# Shaping a minibinder for a bacterial ribonuclease

The target is a ribonuclease from the Terrabacteria group, possibly just one domain of it. The structures and binding outcomes described here are all computed, and none comes from an assay.

Target sequence: MSALRVPALLLSLLLPSCSAQTEAQGQATRSVPTQSAPVPAPRKSPPQPTRDPVSGLAYVNVAQLPREGQQMLTLIGKGGPFRYSKDGVTFGNREGLLPRQARGYYREYTVKTPGESDRGARRIVCGGQPVTSTAECYYTADHYASFRRIRP

Starting binder, 72 residues: GRLSAAARRRIARMVYKVMREEAGGRDLDRPDEPFRKRVVEEARRRVARRRIPVTDAQLEAMVKQEMRRAQQ

A model of the two together, with the target as the first chain:
Amino acid sequence: MSALRVPALLLSLLLPSCSAQTEAQGQATRSVPTQSAPVPAPRKSPPQPTRDPVSGLAYVNVAQLPREGQQMLTLIGKGGPFRYSKDGVTFGNREGLLPRQARGYYREYTVKTPGESDRGARRIVCGGQPVTSTAECYYTADHYASFRRIRP
Amino acid sequence: GRLSAAARRRIARMVYKVMREEAGGRDLDRPDEPFRKRVVEEARRRVARRRIPVTDAQLEAMVKQEMRRAQQ
Repeated sequence: MSALRVPALLLSLLLPSCSAQTEAQGQATRSVPTQSAPVPAPRKSPPQPTRDPVSGLAYVNVAQLPREGQQMLTLIGKGGPFRYSKDGVTFGNREGLLPRQARGYYREYTVKTPGESDRGARRIVCGGQPVTSTAECYYTADHYASFRRIRP
Repeated sequence: GRLSAAARRRIARMVYKVMREEAGGRDLDRPDEPFRKRVVEEARRRVARRRIPVTDAQLEAMVKQEMRRAQQ
């Protein structure tokens, strides 16, 4: 019977690193006074690359995915739960549209299309280890006929 | 001859839509030969109606490819 007793006493102490006070902002405590000096314009950033040189695919930013795709990336990072029995299964990459890798390297996940009663055509495919990594993921909206690389 | 990549993607999307309609909500994991024939026949009607210049052999190959995609 037992037993158990493990007081995992690990310290978690990082509460507050920042109380910075917050401005709990919510409260409009502080207004921003009108300053006479204009803020210098930031330097123009160089354009982001539009294609991933490893895959040759166009990028898509996470924020440009449908909301259900963004939610799926979060679920992948947590290891689920997943809605469909096909979520997390091996994706074979038989057409070679993604970089060539050993069998079992890629996994696929359904991105729900609102209003459709079936799995629809939207998917995320991720590769590499651990299986919860989202560092290498690709998005298709056309049932594997083309992909974009999700920008990490 | 050869279809452009854009034309192939357009036809692939139409074929997958036909597959989903013919499946009626059933799983697409193991399509049988009668199912494949219904998909091919409906896909042929749609390409004819839209006057898409694809041969019968090309269309059947694309249906087979889309079925493989569904089985991954």

The binder sits mostly against target loops. On its first helix, Arg13 touches the target's Asp142, Tyr16 lies against Gly120, Ala121 and His143, and Arg20 forms salt bridges with Glu116 and Asp118. The binder's loop residue Asp29 pairs with the target's Lys86. From the binder's third helix, Gln65 and Arg69 reach the target's Glu95, and Glu66 hydrogen-bonds to His143. The binder ends in Gln72, resting on the target's Glu108.

## Round 1: Y16E/Q65E

Is this variant's predicted binding stronger or weaker than the starting design's?

Prediction: Much weaker.

The binder's Tyr16 packed against the target's Gly120, Ala121 and His143 and hydrogen-bonded to the Gly120 backbone, while Gln65 hydrogen-bonded to the target's Glu95. The variant cannot be placed reliably. Losing the ring or putting an acid beside Glu95 could each be responsible.

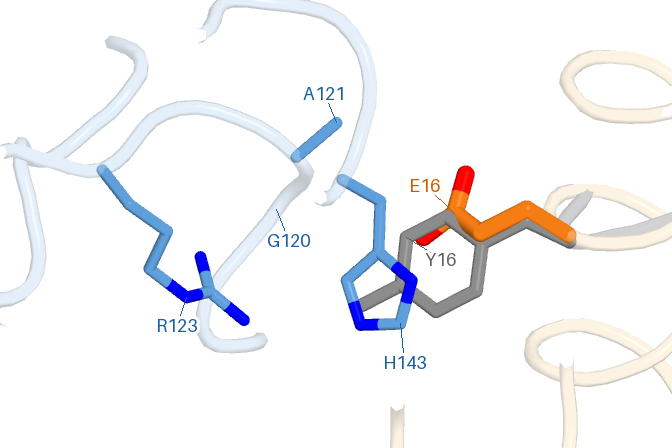
Y16E overlaid on the earlier pose, with the old side chain gray, the new one orange, and target residues Gly120, Ala121, Arg123 and His143 blue. Each close-up shows one of several predicted models, with close polar atoms joined by dashes; the description keeps to bonds found in a majority of the models.

## Round 2: R20F/A70S

If R20F/A70S were the only difference from the best design so far, would binding remain the same?

Prediction: No, it would decrease sharply.

No dependable pose emerges. Phenylalanine cannot reproduce the salt bridges from the binder's Arg20 to the target's Glu116 and Asp118, whereas Ala70 only grazed the target's His143. Position 20 is the likelier cause, though this round cannot separate them.

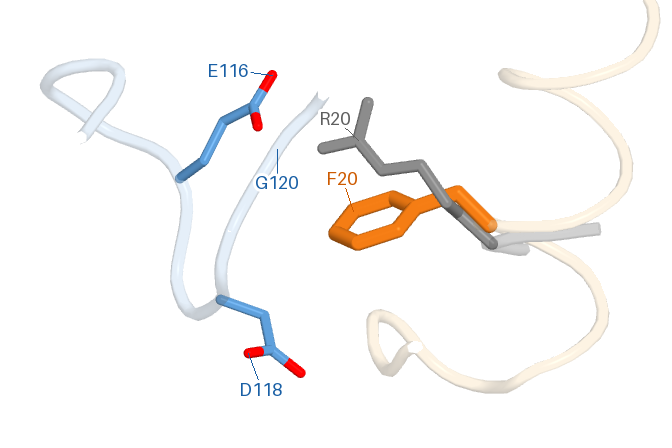
R20F beside the target's Glu116, Asp118 and Gly120.

## Round 3: M62A

Does M62A favour binding or disfavour it?

Prediction: It favours binding.

Neither methionine nor alanine at this third-helix position keeps in contact with the target, so contacts do not explain the gain. Alanine suits helices and may help the binder's own fold. M62A is carried forward.

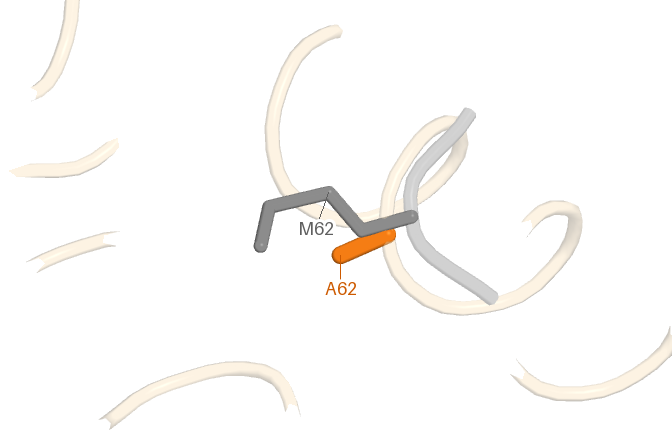
M62A, with no target residue near enough to draw.

## Round 4: Q72L

Is the Q72L variant predicted to improve on the best design so far?

Prediction: No, it is a large step backward.

In the design carrying M62A, the binder's Gln72 packs against the target's Phe91 and Arg94 and hydrogen-bonds to the backbone of Asn93 and Arg94. With leucine, the binder's placement becomes uncertain. This loop edge probably suits a polar side chain better than a hydrocarbon.

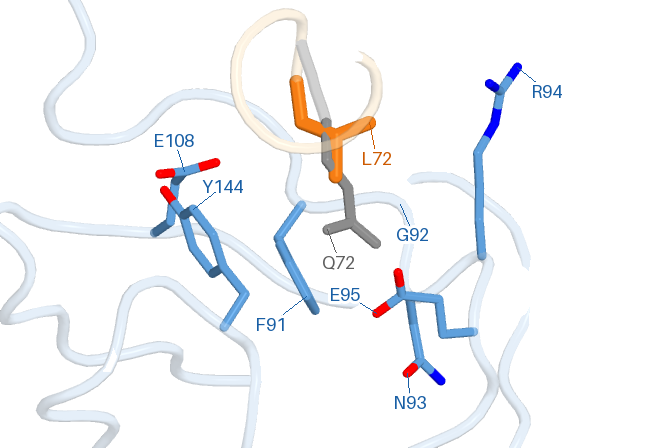
Q72L near the target's Phe91, Gly92, Asn93 and Arg94.

## Round 5: Q65R/R69T

How does Q65R/R69T affect the binder's recognition of the target?

Prediction: Recognition suffers badly.

The binder's Gln65 hydrogen-bonded to the target's Glu95, and Arg69 formed a salt bridge with it while packing on Tyr144 and Ala145. The variant finds no convincing pose. Threonine is short and uncharged, and an arginine one helical turn away apparently cannot compensate, though either replacement could be at fault.

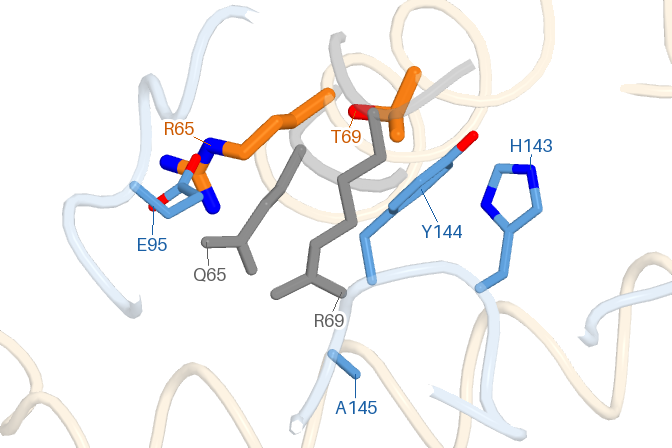
Q65R and R69T with the target's Glu95, His143, Tyr144 and Ala145.

## Round 6: R9Q

Which word fits the R9Q variant's predicted binding, stronger or weaker?

Prediction: Weaker.

On the binder's first helix, Arg9 only brushed the target's Asp142, Ala145 and Ser146, and Gln9 settles against Ser146. The binder's Arg13 gains a salt bridge to Asp142, but Arg69 loses its packing on the target's Glu95, and Gln72 its hydrogen bonds to the backbone of Asn93 and Arg94. These distant losses may outweigh the local gains.

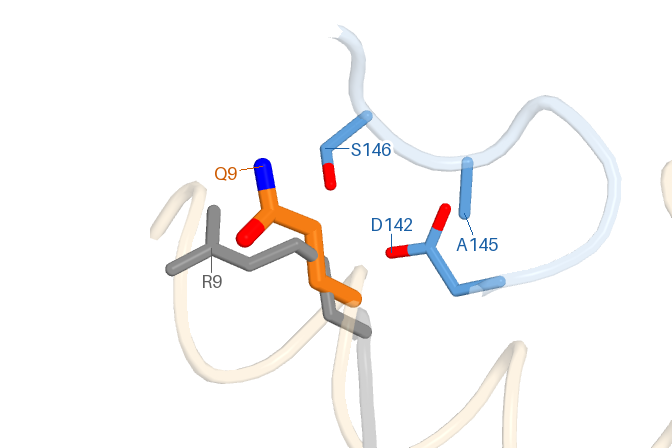
R9Q beside the target's Asp142, Ala145 and Ser146.

## Round 7: Y16F/Q65E

With Y16F/Q65E as the only difference from the best design so far, would binding stay the same?

Prediction: No, it would decrease.

The binder's Phe16 keeps the packing on the target's Gly120, Ala121 and His143 but loses tyrosine's hydrogen bond. Glu65 trades a hydrogen bond to the target's Glu95 for a nearby like charge. The binder's Arg9 and Arg13 gain contacts, while Arg69 and Gln72 lose some. Repulsion is a plausible cause, but neither replacement is tested alone.

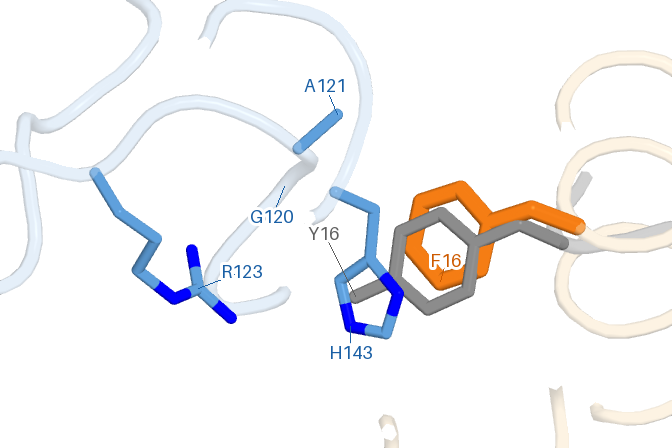
Y16F with the target's Gly120, Ala121, Arg123 and His143.

## Round 8: Y16F/P31I

Does Y16F/P31I favour or disfavour binding?

Prediction: It favours binding.

The binder's Phe16 again preserves the ring packing without the hydrogen bond to the target's Gly120. Loop position 31 makes no lasting target contact as proline or isoleucine. The contacts do not reveal which replacement helps, but the hydroxyl looks dispensable, casting more suspicion on Q65E in round 7. Both Y16F and P31I are kept.

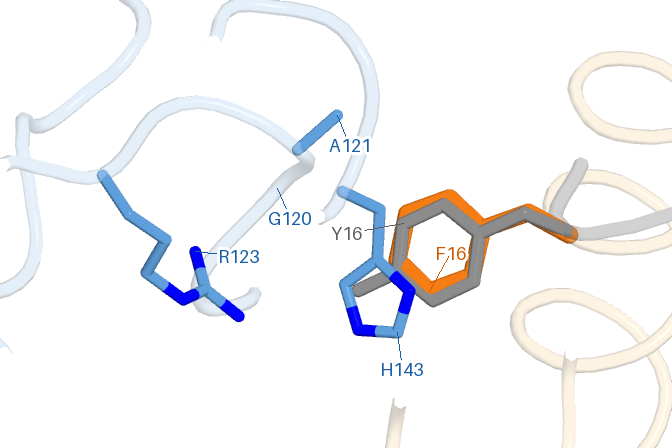
Y16F against the target's Gly120, Ala121, Arg123 and His143.

## Round 9: D27W/R69L

Should we expect D27W/R69L to be an improvement on the best design so far?

Prediction: No, it is a major setback.

The binder's loop residue Asp27 hardly reached the target's Arg119, while Arg69 paired with Glu95 and lay against Tyr144 and Ala145. No trustworthy pose remains. Leucine can pack but cannot form a salt bridge, which points to position 69, as in round 5, although the bulky tryptophan may contribute.

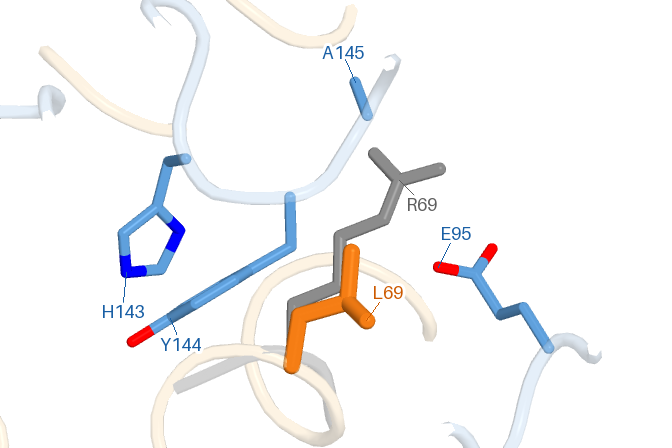
R69L overlaid on the earlier pose, near the target's Glu95, His143, Tyr144 and Ala145.

## Round 10: R20L

What does R20L do to recognition of the target?

Prediction: Recognition suffers severely.

Removing the binder's Arg20, with its salt bridges to the target's Glu116 and Asp118, is enough to leave the pose unresolved. This acidic patch seems to need a positive partner.

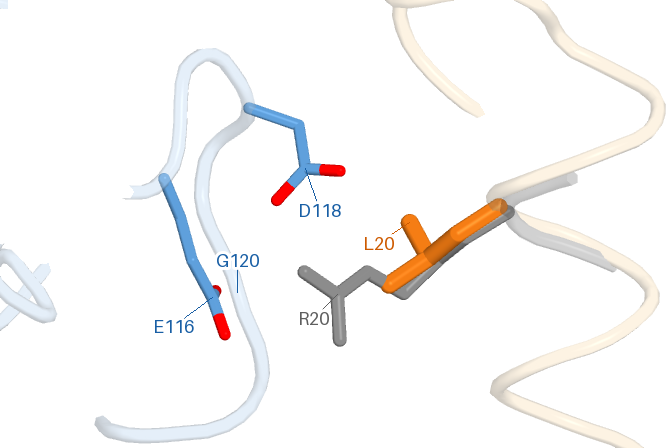
R20L facing the target's Glu116, Asp118 and Gly120.

## Round 11: R9Y

Is predicted binding stronger or weaker with R9Y?

Prediction: Stronger.

Where the binder's Arg9 only skimmed the target's Asp142, Tyr9 hydrogen-bonds to it and packs against both Asp142 and Ala145. The binder's Arg13 also comes to rest on Asp142. A rigid ring with a polar tip seems to fit here better than flexible arginine or glutamine. R9Y is retained.

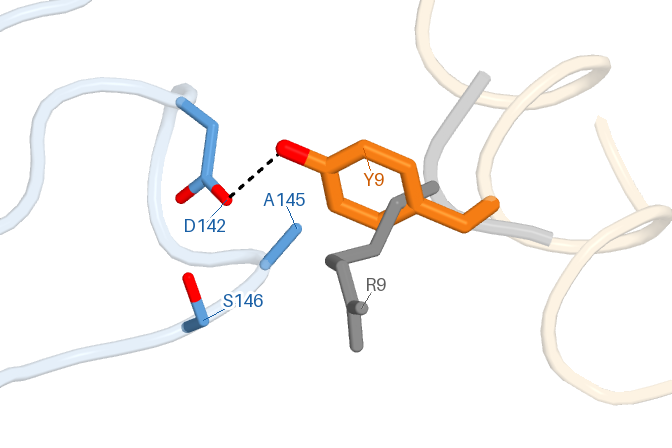
R9Y beside the target's Asp142, Ala145 and Ser146.

## Round 12: F16E

If F16E alone were made in the best design so far, would binding be unchanged?

Prediction: No, it would fall steeply.

The binder's Phe16 covered the target's Gly120, Ala121 and His143, and with glutamate the complex cannot be modelled with assurance. Glutamate offers little flat surface and is probably costly to bury.

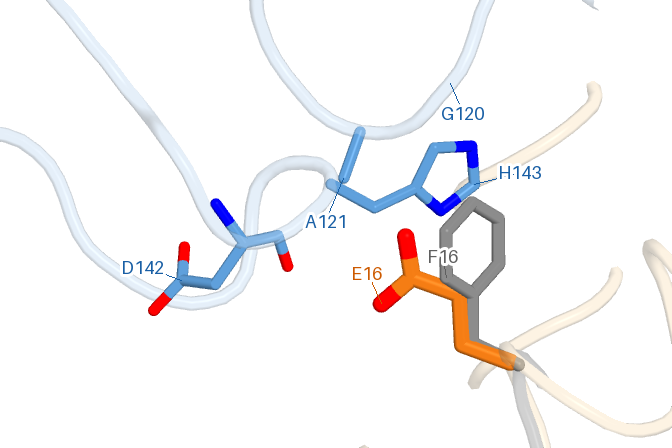
F16E overlaid on the earlier pose, near the target's Gly120, Ala121, Asp142 and His143.

## Round 13: F16L

Does F16L work for binding or against it?

Prediction: Strongly against it.

Leucine keeps the binder's position 16 hydrophobic, yet gives no settled pose. Glycine and alanine leave the target's backbone exposed, and a flat ring probably lies across Gly120 and Ala121 better than a branched chain does.

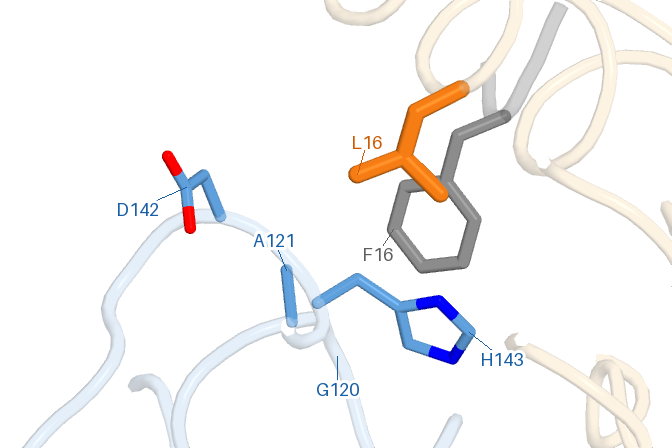
F16L with the target's Gly120, Ala121, Asp142 and His143.

## Round 14: D29K

Is D29K predicted to be an advance on the best design so far?

Prediction: No, it is a long step backward.

The binder's Asp29 packed against the target's Lys86 and formed a salt bridge with it. With lysine there, no clear pose is found, most likely because attraction has become repulsion.

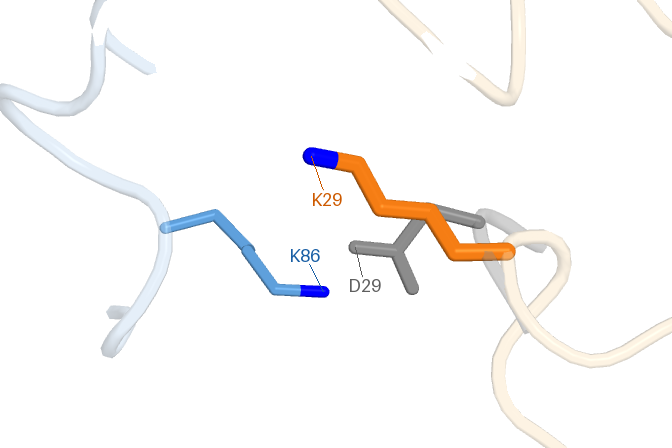
D29K beside the target's Lys86.

## Round 15: F16H

What effect does F16H have on how well the binder recognises the target?

Prediction: Recognition suffers greatly.

Histidine keeps a flat ring at the binder's position 16, but the pose is again unreliable. Being smaller and more polar than phenylalanine, it may cover the target's Gly120, Ala121 and His143 poorly.

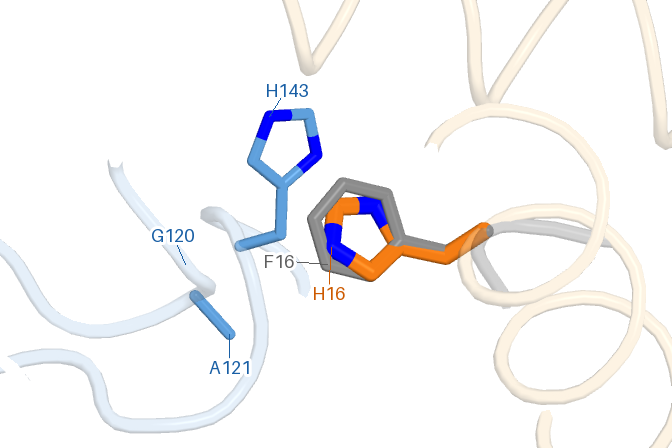
F16H overlaid on the earlier pose, near the target's Gly120, Ala121 and His143.

## Round 16: R20F

Stronger or weaker: which describes the R20F variant's predicted binding?

Prediction: Far weaker.

Even without the A70S of round 2, phenylalanine at the binder's position 20 leaves no credible pose. Like leucine, it cannot form salt bridges with the target's Glu116 and Asp118, which suggests that bulk is no substitute for charge.

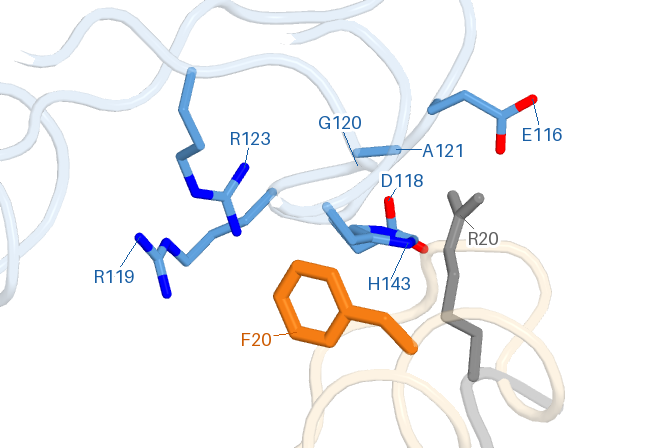
R20F among target residues including Glu116, Asp118, Arg119 and Gly120.

## What this target wants

The best design overall comes from round 11 and carries R9Y/Y16F/P31I/M62A. It is predicted to bind far better than the starting design, and its interface is modelled with confidence.

Final binder: GRLSAAARYRIARMVFKVMREEAGGRDLDRIDEPFRKRVVEEARRRVARRRIPVTDAQLEAAVKQEMRRAQQ

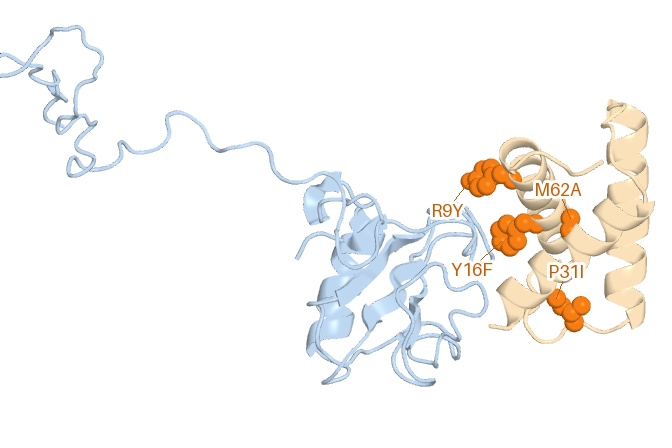
The final complex, with the target pale blue, the binder pale orange and side chains that differ from the start as orange spheres.

On the binder's first helix, the predictions favour Tyr9 against the target's Asp142 and Ala145, a six-membered aromatic ring at position 16 over Gly120, Ala121 and His143, and Arg20 facing Glu116 and Asp118. They also favour the binder's Asp29 opposite the target's Lys86, and a polar Gln72 beside Phe91 and Arg94.

The binder's Gln65 and Arg69 look worth keeping at the target's Glu95, though they were only changed alongside other residues. Its Arg13 and Glu66 hydrogen-bond to the target's Asp142 and His143 respectively, but were never varied. Away from the interface, Ala62 is favoured, and Ile31 helps only as far as is known in combination with Phe16.

In the binder, the predictions argue against glutamine at position 9, glutamate, leucine or histidine at 16, hydrophobic residues at 20, and leucine at 72. They also discourage placing like charges together, clearly with lysine at 29 and probably with glutamate at 65.